# Shaping a helical minibinder against a cupin

The target is a cupin from Pseudomonadota, possibly one domain of a larger protein. The site is a largely hydrophobic face of its β-strands, bordered by loops and polar side chains.

Target sequence: MKLNYSGDVPSQTVNSEWYSGQVWTTALAESEAPQRLHVVLATFAPGARTAWHTHPYGQILIATSGSGRVQLAGEPAKTLNPGDSVTIAAGERHWHGAGPDQVFTHISIQGARPDGTMADWFDLVTDEVYAQAARETHS

The binder has 66 residues and meets this face with two helices joined by a loop.

Starting binder: SEEQQQAIIIAIVAVARWLLQQARANGGELSPEQIARLVQNVIEAVQAMFEQQEEEEEEEEEEEHQ

Co-folded model of the target and the binder:
């Protein structure tokens, strides 16, 4: 009998410098150079979110559970529900994370630079910006 | 290219495996229409990423020939 445990891939906490609240990631897949795609599962505690950031090659987020938020700089925030996806173009400044009341989980796909970096990070998303996003996504 | 197609397949397989595992654990499933839409969105996003990577590679080659 050969058992393959679903939990064999470890989850890791993220660098708190670029996140507010508790966030965990699990690496699901990687492709080799020159594409260097990384497929990552991310889980956000209620209220947790990324800082403002960009991706050098863009990103797609695929919501898998809970209720998420995404906002491009200068635009209203939007809700991500399970099954929704959002494509973020290279250089678009944005943030994403959980709504205030439940855990949010998504898959992300982005490319890494040759040095392994996948994002350029800016300011944290303040509680004021986050609260405004919650009002914008209520309908 | 063949390498790009392989990278797209890796991304799609990873997404599909996770969605299948989540459905088994939680009993929730996406409709066939939702899955098809997600696959198309992944393909398009990854192709756009490849376009950006190719532009970066071309710039590096030009700098090396100076």
């Amino acid at each position: 009998m050969k058992l393959n445990y679903s939990g064999d891939v470890p989850s890791q906490t993220v660098n708190s410098e670029w996140y507010s609240g508790q966030v965990w990631t699990t690496a699901l897949a990687e492709s080799e150079a020159p594409q260097r795609l990384h497929v990552v599962l991310a889980t956000f505690a209620p209220g947790a979110r990324t800082a403002w950031h960009t991706h050098p090659y863009g990103q797609i987020l695929i919501a898998t559970s809970g209720s998420g938020r995404v906002q491009l700089a200068g635009e209203p925030a939007k809700t991500l529900n399970p099954g929704d996806s959002v494509t973020i173009a290279a250089g678009e400044r944005h943030w994403h994370g959980a709504g205030p009341d439940q855990v949010f989980t998504h898959i992300s796909i982005q490319g890494a630079r040759p040095d392994g970096t996948m994002a350029d990070w800016f300011d944290l998303v303040t509680d004021e910006v986050y609260a405004q996003a919650a009002r914008e996504t209520h309908s | 290219s063949e390498e790009q197609q392989q990278a797209i397949i890796i991304a799609i397989v990873a997404v599909a495996r996770w969605l299948l595992q989540q459905a088994r654990a939680n009993g929730g499933e996406l409709s066939p229409e939702q899955i098809a839409r997600l696959v198309q969105n992944v393909i398009e996003a990854v192709q756009a990423m490849f376009e950006q990577q190719e532009e970066e590679e071309e710039e590096e080659e030009e700098e090396e020939h100076q």

Nothing here is measured: the structures are computed, and every verdict on binding comes from a predicted score for the interface. Each candidate is built from, and compared with, the best so far, called the working design. Substitutions are always in the binder.

## A11W, Q22S and F50T

In helix 1, A11 grazes target L37, V39 and I109, and Q22 grazes target T64 and S65. In helix 2, F50 rests on target Q35 and L37. What happens if the first grows and the other two shrink?

Result: Predicted binding is far weaker, and no reliable pose emerges. Tryptophan may crowd the strands while threonine gives up F50's packing, but the effects cannot be separated.

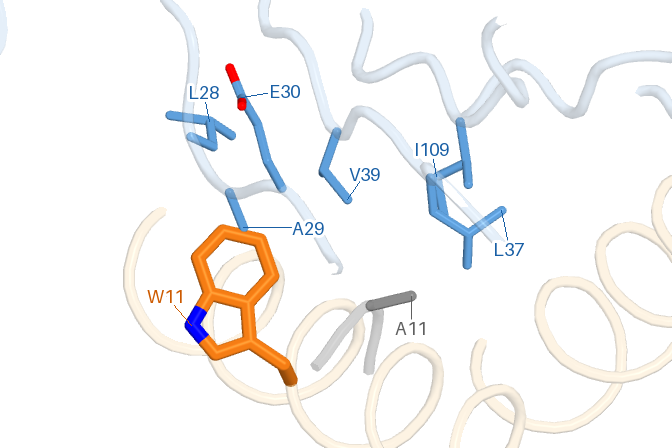
A11W overlaid on the earlier pose near target L37, V39 and I109, with the old side chain gray, the new one orange and target residues blue. Here and below, any dashes link polar atoms that lie close in one sampled model; the discussion ignores those that don't recur across predictions.

## Q4M

Q4, early in helix 1, lies against target Q35. Would nonpolar methionine suit this spot?

Result: The substitution is predicted to be deleterious. M4 only brushes Q35, and binder F50 loses target L37, although binder E3 gains target P34. This polar edge may prefer glutamine.

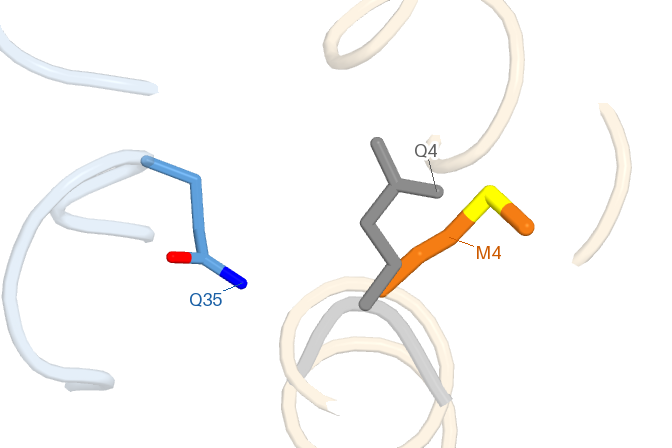
Q4M beside target Q35.

## M49F, Q52S and Q53R

In helix 2, M49 contacts target Y57, Q59, I109 and Q110, and Q52 meets target Y57 and A90. Q53 touches target Y57 and Q35, hydrogen-bonding to the latter's backbone. How does replacing all three fare?

Result: The candidate is far inferior by the score and has no dependable pose. A rigid ring may fit poorly where methionine bends, or arginine may forfeit the hydrogen bond; neither is tested alone.

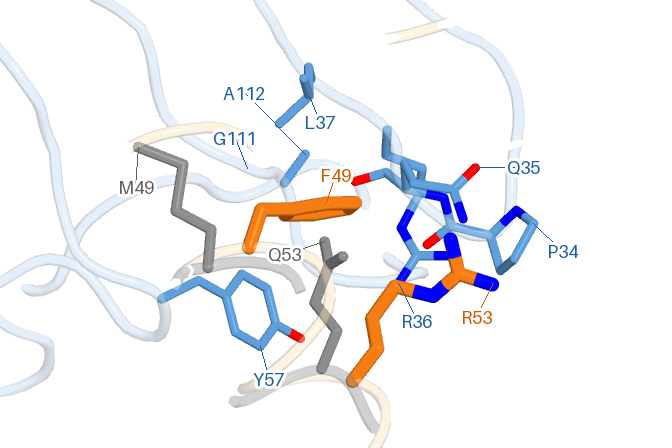
M49F and Q53R overlaid on the earlier pose near target Q35, L37 and Y57.

## W18A

W18 in helix 1 covers target L41, T64 and I107. What follows from trimming it to a methyl group?

Result: Predicted binding is stronger, and this becomes the working design. A18 retains only I107, which binder L19 now reaches too. Removing the bulky ring plausibly lets the helix settle against the strands.

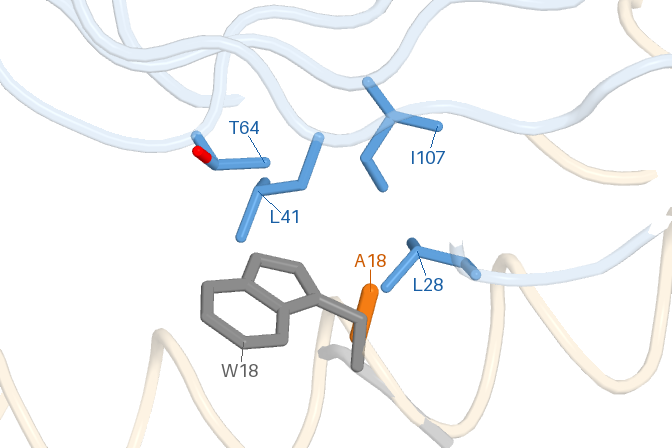
W18A with target L41, T64 and I107.

## V15P, Q53N and E56T

V15 in helix 1 sits on target I62 and I107. In helix 2, Q53 hydrogen-bonds to the backbone of target Q35, and E56 to target Y57. What do a proline and two shorter polar residues do?

Result: The combination is predicted to be strongly deleterious, leaving no trustworthy pose. Proline tends to disrupt helices and shorter side chains may miss their partners, so several causes are possible.

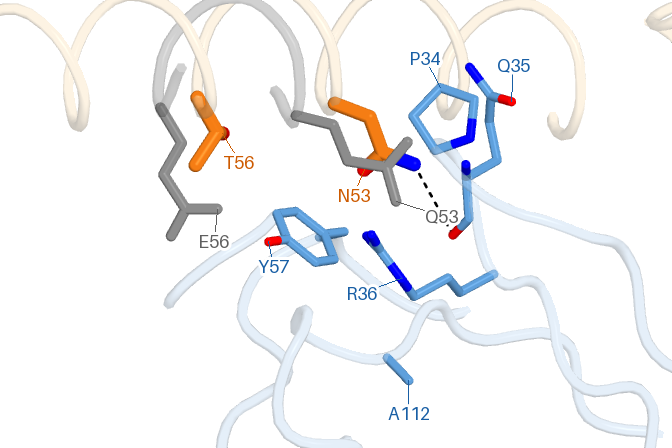
Q53N and E56T near target Q35 and Y57.

## E54Q

E54 in helix 2 has no steady contact with the target. Does its charge matter?

Result: The substitution is predicted to be neutral and is not kept. Q54 also stays clear of the target, which probably explains the indifference.

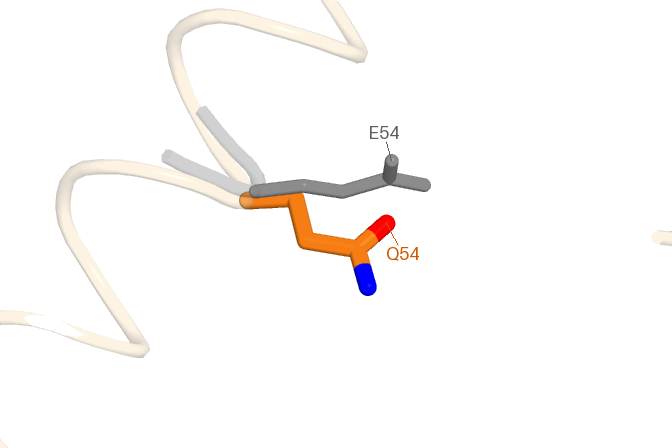
E54Q, with no target residue close enough to show.

## A14M, V46I and M49Y

A14 in helix 1 contacts target V39. In helix 2, V46 meets target L37, and M49 lies among target Y57, Q59, I109 and Q110. What if all three grow?

Result: By the score this candidate is far inferior, with no convincing pose. Overcrowding is plausible, though no single substitution can be blamed.

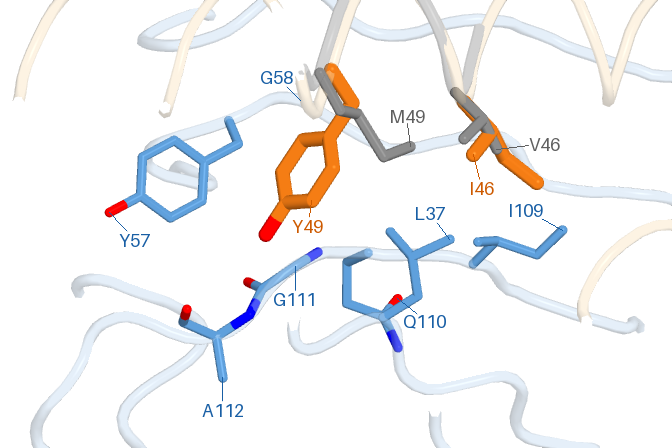
M49Y and V46I overlaid on the earlier pose near target L37, Y57 and I109.

## Q52L

Q52 touches target Y57 and A90. How does leucine compare beside that aromatic ring?

Result: Predicted binding is about the same, so Q52 stays. L52 keeps Y57 but not A90, and binder L19 loses target I107. A polar tip seems unnecessary here.

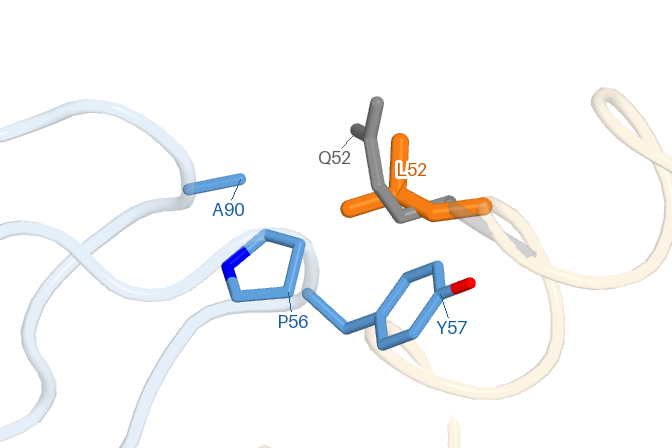
Q52L with target P56, Y57 and A90.

## V46L

V46 rests on target L37. What does one more carbon do?

Result: Predicted binding is weaker. L46 adds target I60, and binder V42 and M49 gain target I62 and I60 respectively. However, binder N41 loses its hydrogen bond to target S85, Q4 loses target Q35, and M49 loses target Q59. Leucine may nudge the helix away from its polar partners.

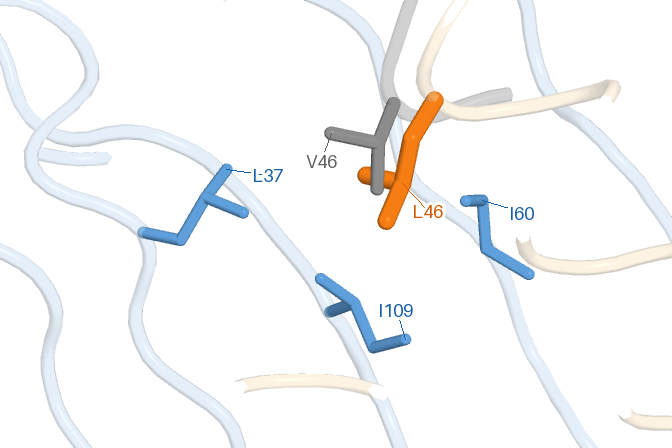
V46L among target L37, I60 and I109.

## A11Y

A11 makes only glancing contact with target L37, V39 and I109. How does tyrosine fare there?

Result: It is predicted to be strongly deleterious. Y11 packs against and hydrogen-bonds with target S31 and L37, and binder L30 and V42 gain contacts. Yet binder Q4 and A7 lose target Q35, and I10 loses target S31. A large ring probably displaces the start of helix 1, which would also fit the candidate containing A11W.

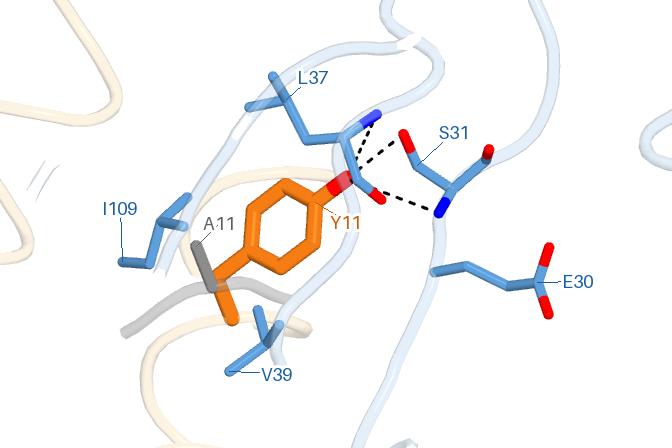
A11Y near target S31, L37 and V39.

## E3H, L30F and E57H

E3 in helix 1 skims target Q35, L30 in the loop touches target G83, and E57 in helix 2 has no steady partner. What do rings at all three positions bring?

Result: The set is predicted to be beneficial and is carried into the working design. H3 meets target P34, F30 spreads over target T64, P82 and G83, and binder Q22 gains target L41. H57 makes no steady contact. The broader loop packing may help, as may removing two negative charges, but the credit cannot be divided.

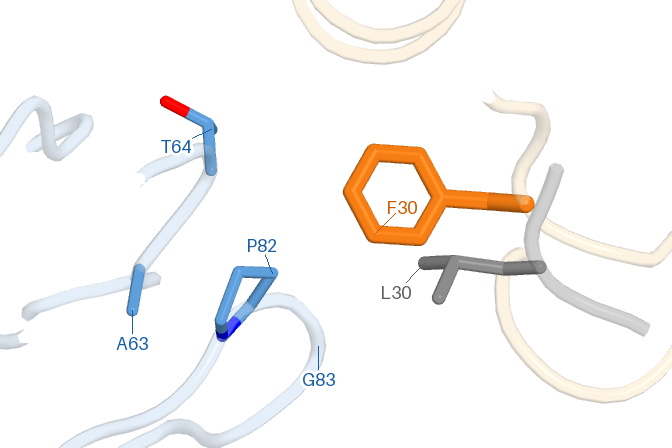
L30F with target T64, P82 and G83.

## E54Q alongside H57

E54 still lacks a steady target partner. Does glutamine behave differently now that binder H57 is nearby?

Result: The score is essentially unchanged, and E54 remains. Q54 again makes no lasting contact.

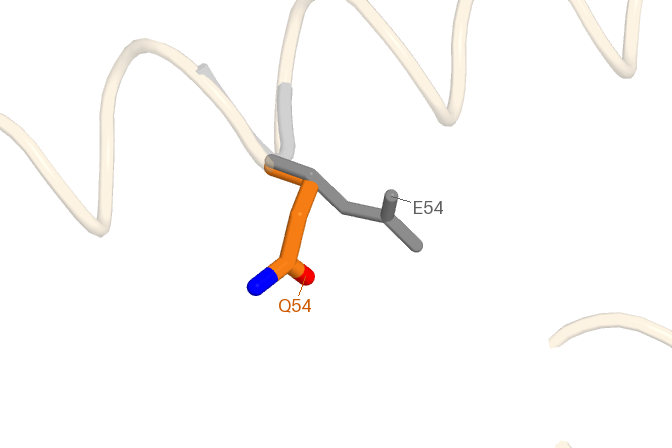
E54Q, with no target residue near enough to draw.

## A7L, R17Y and E56Q

In helix 1, A7 lies against target Q35 and L37, while R17 has no steady contact. E56 hydrogen-bonds to target Y57. What comes of enlarging the alanine and removing both charges?

Result: Predicted binding is much weaker, and the pose is uncertain. Leucine may not fit where alanine sits, although the other substitutions could contribute.

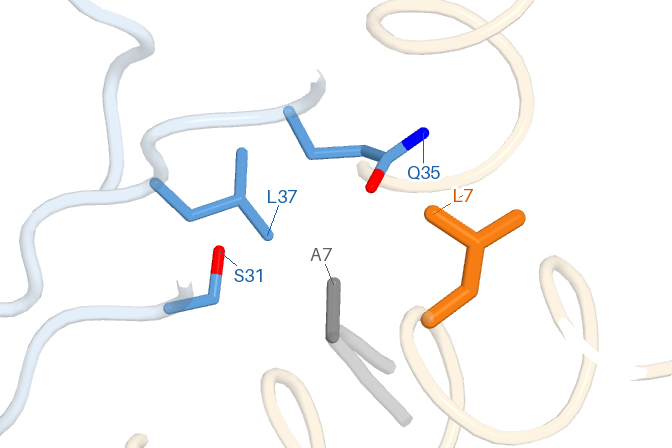
A7L overlaid on the earlier pose near target S31, Q35 and L37.

## L20I

L20 in helix 1 has no lasting target contact. Does moving its branch point matter?

Result: The substitution is predicted to be neutral, so L20 stays. I20 likewise remains off the interface.

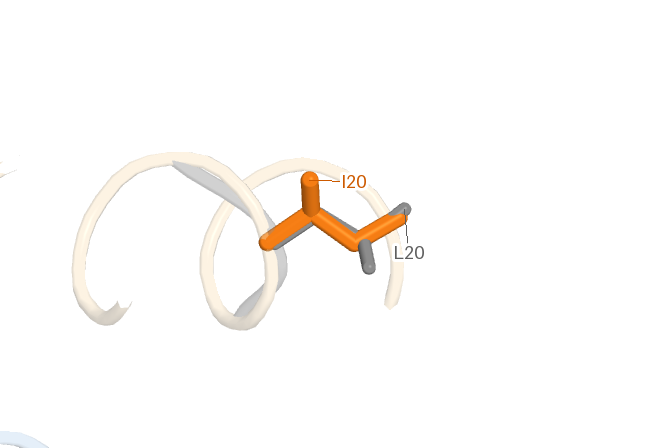
L20I, with no target residue in drawing range.

## L38I

L38 in helix 2 contacts target I62 and G83. What does the same swap do here?

Result: The candidate is level with the working design by the score and is not adopted. I38 keeps both contacts, suggesting that either shape covers this patch.

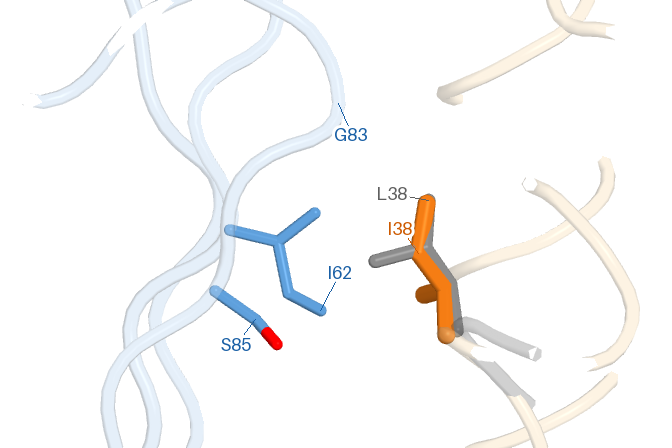
L38I with target I62, G83 and S85.

## I10F

I10 in helix 1 touches target S31. How does an aromatic ring compare?

Result: Predicted binding is weaker. F10 reaches target A29, E30, S31, L37 and V39, but binder Q4, A7 and V15 lose target Q35, L37 and I107 respectively. The ring may gain its contacts by prying up the helix.

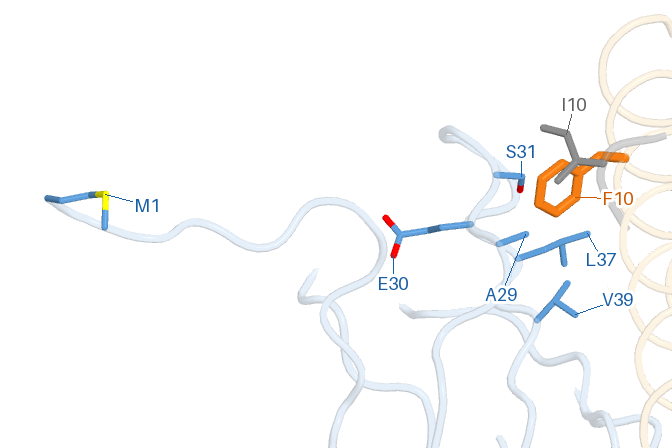
I10F among target A29, E30, S31, L37 and V39.

## I10L, L38I and E56D

I10 touches target S31, L38 meets target I62 and G83, and E56 hydrogen-bonds to target Y57. What do three conservative substitutions add up to?

Result: Together they are predicted to be neutral and are not kept. L10 adds target A29 and E30, I38 holds its contacts, and D56 touches Y57 without the hydrogen bond. Binder H3 loses target P34, and A7 loses target L37. Gains and losses may cancel.

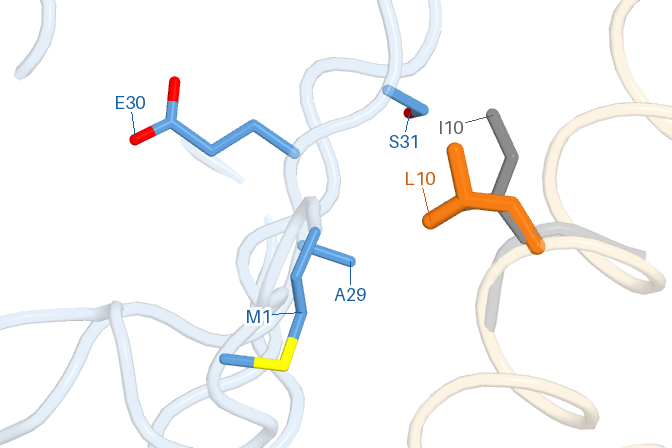
I10L beside target A29, E30 and S31.

## The resulting design

The best design carries E3H, W18A, L30F and E57H. It is far superior to the start by the score, with a confidently modelled interface.

Final binder: SEHQQQAIIIAIVAVARALLQQARANGGEFSPEQIARLVQNVIEAVQAMFEQQEEEHEEEEEEEHQ

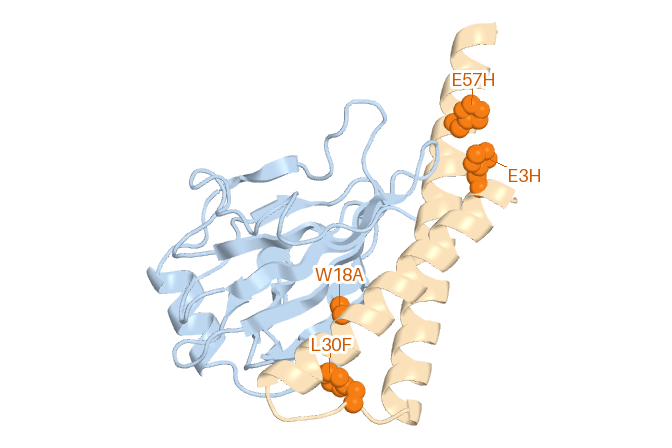
The final complex, with the target pale blue, the binder pale orange and substituted side chains as orange spheres.

## What this target wants

The predictions favor small or medium nonpolar side chains over the target's L37, V39, I60, I62, I107 and I109. Binder A7, A14, V15, A18, L38, V42, A45 and V46 supply them, with isoleucine equally acceptable at 38. Alanine is preferred to tryptophan at 18 and to tyrosine at 11.

Toward the edges, the favored design places flexible M49 beside target Y57, and aromatic F50 on target Q35 and L37. F30 covers target P82 and G83, and H3 meets target P34, though these two were tested only in combination. Polar residues complete the rim: Q4 lies against target Q35, while N41, Q53 and E56 hydrogen-bond to target S85, the Q35 backbone and Y57. The last of these bonds may be dispensable.

The predictions disfavor large rings at 10, 11 and 18, leucine at 46 and methionine at 4. On this face, extra contacts from one bulky residue tend to come at the expense of how the helices sit as a whole.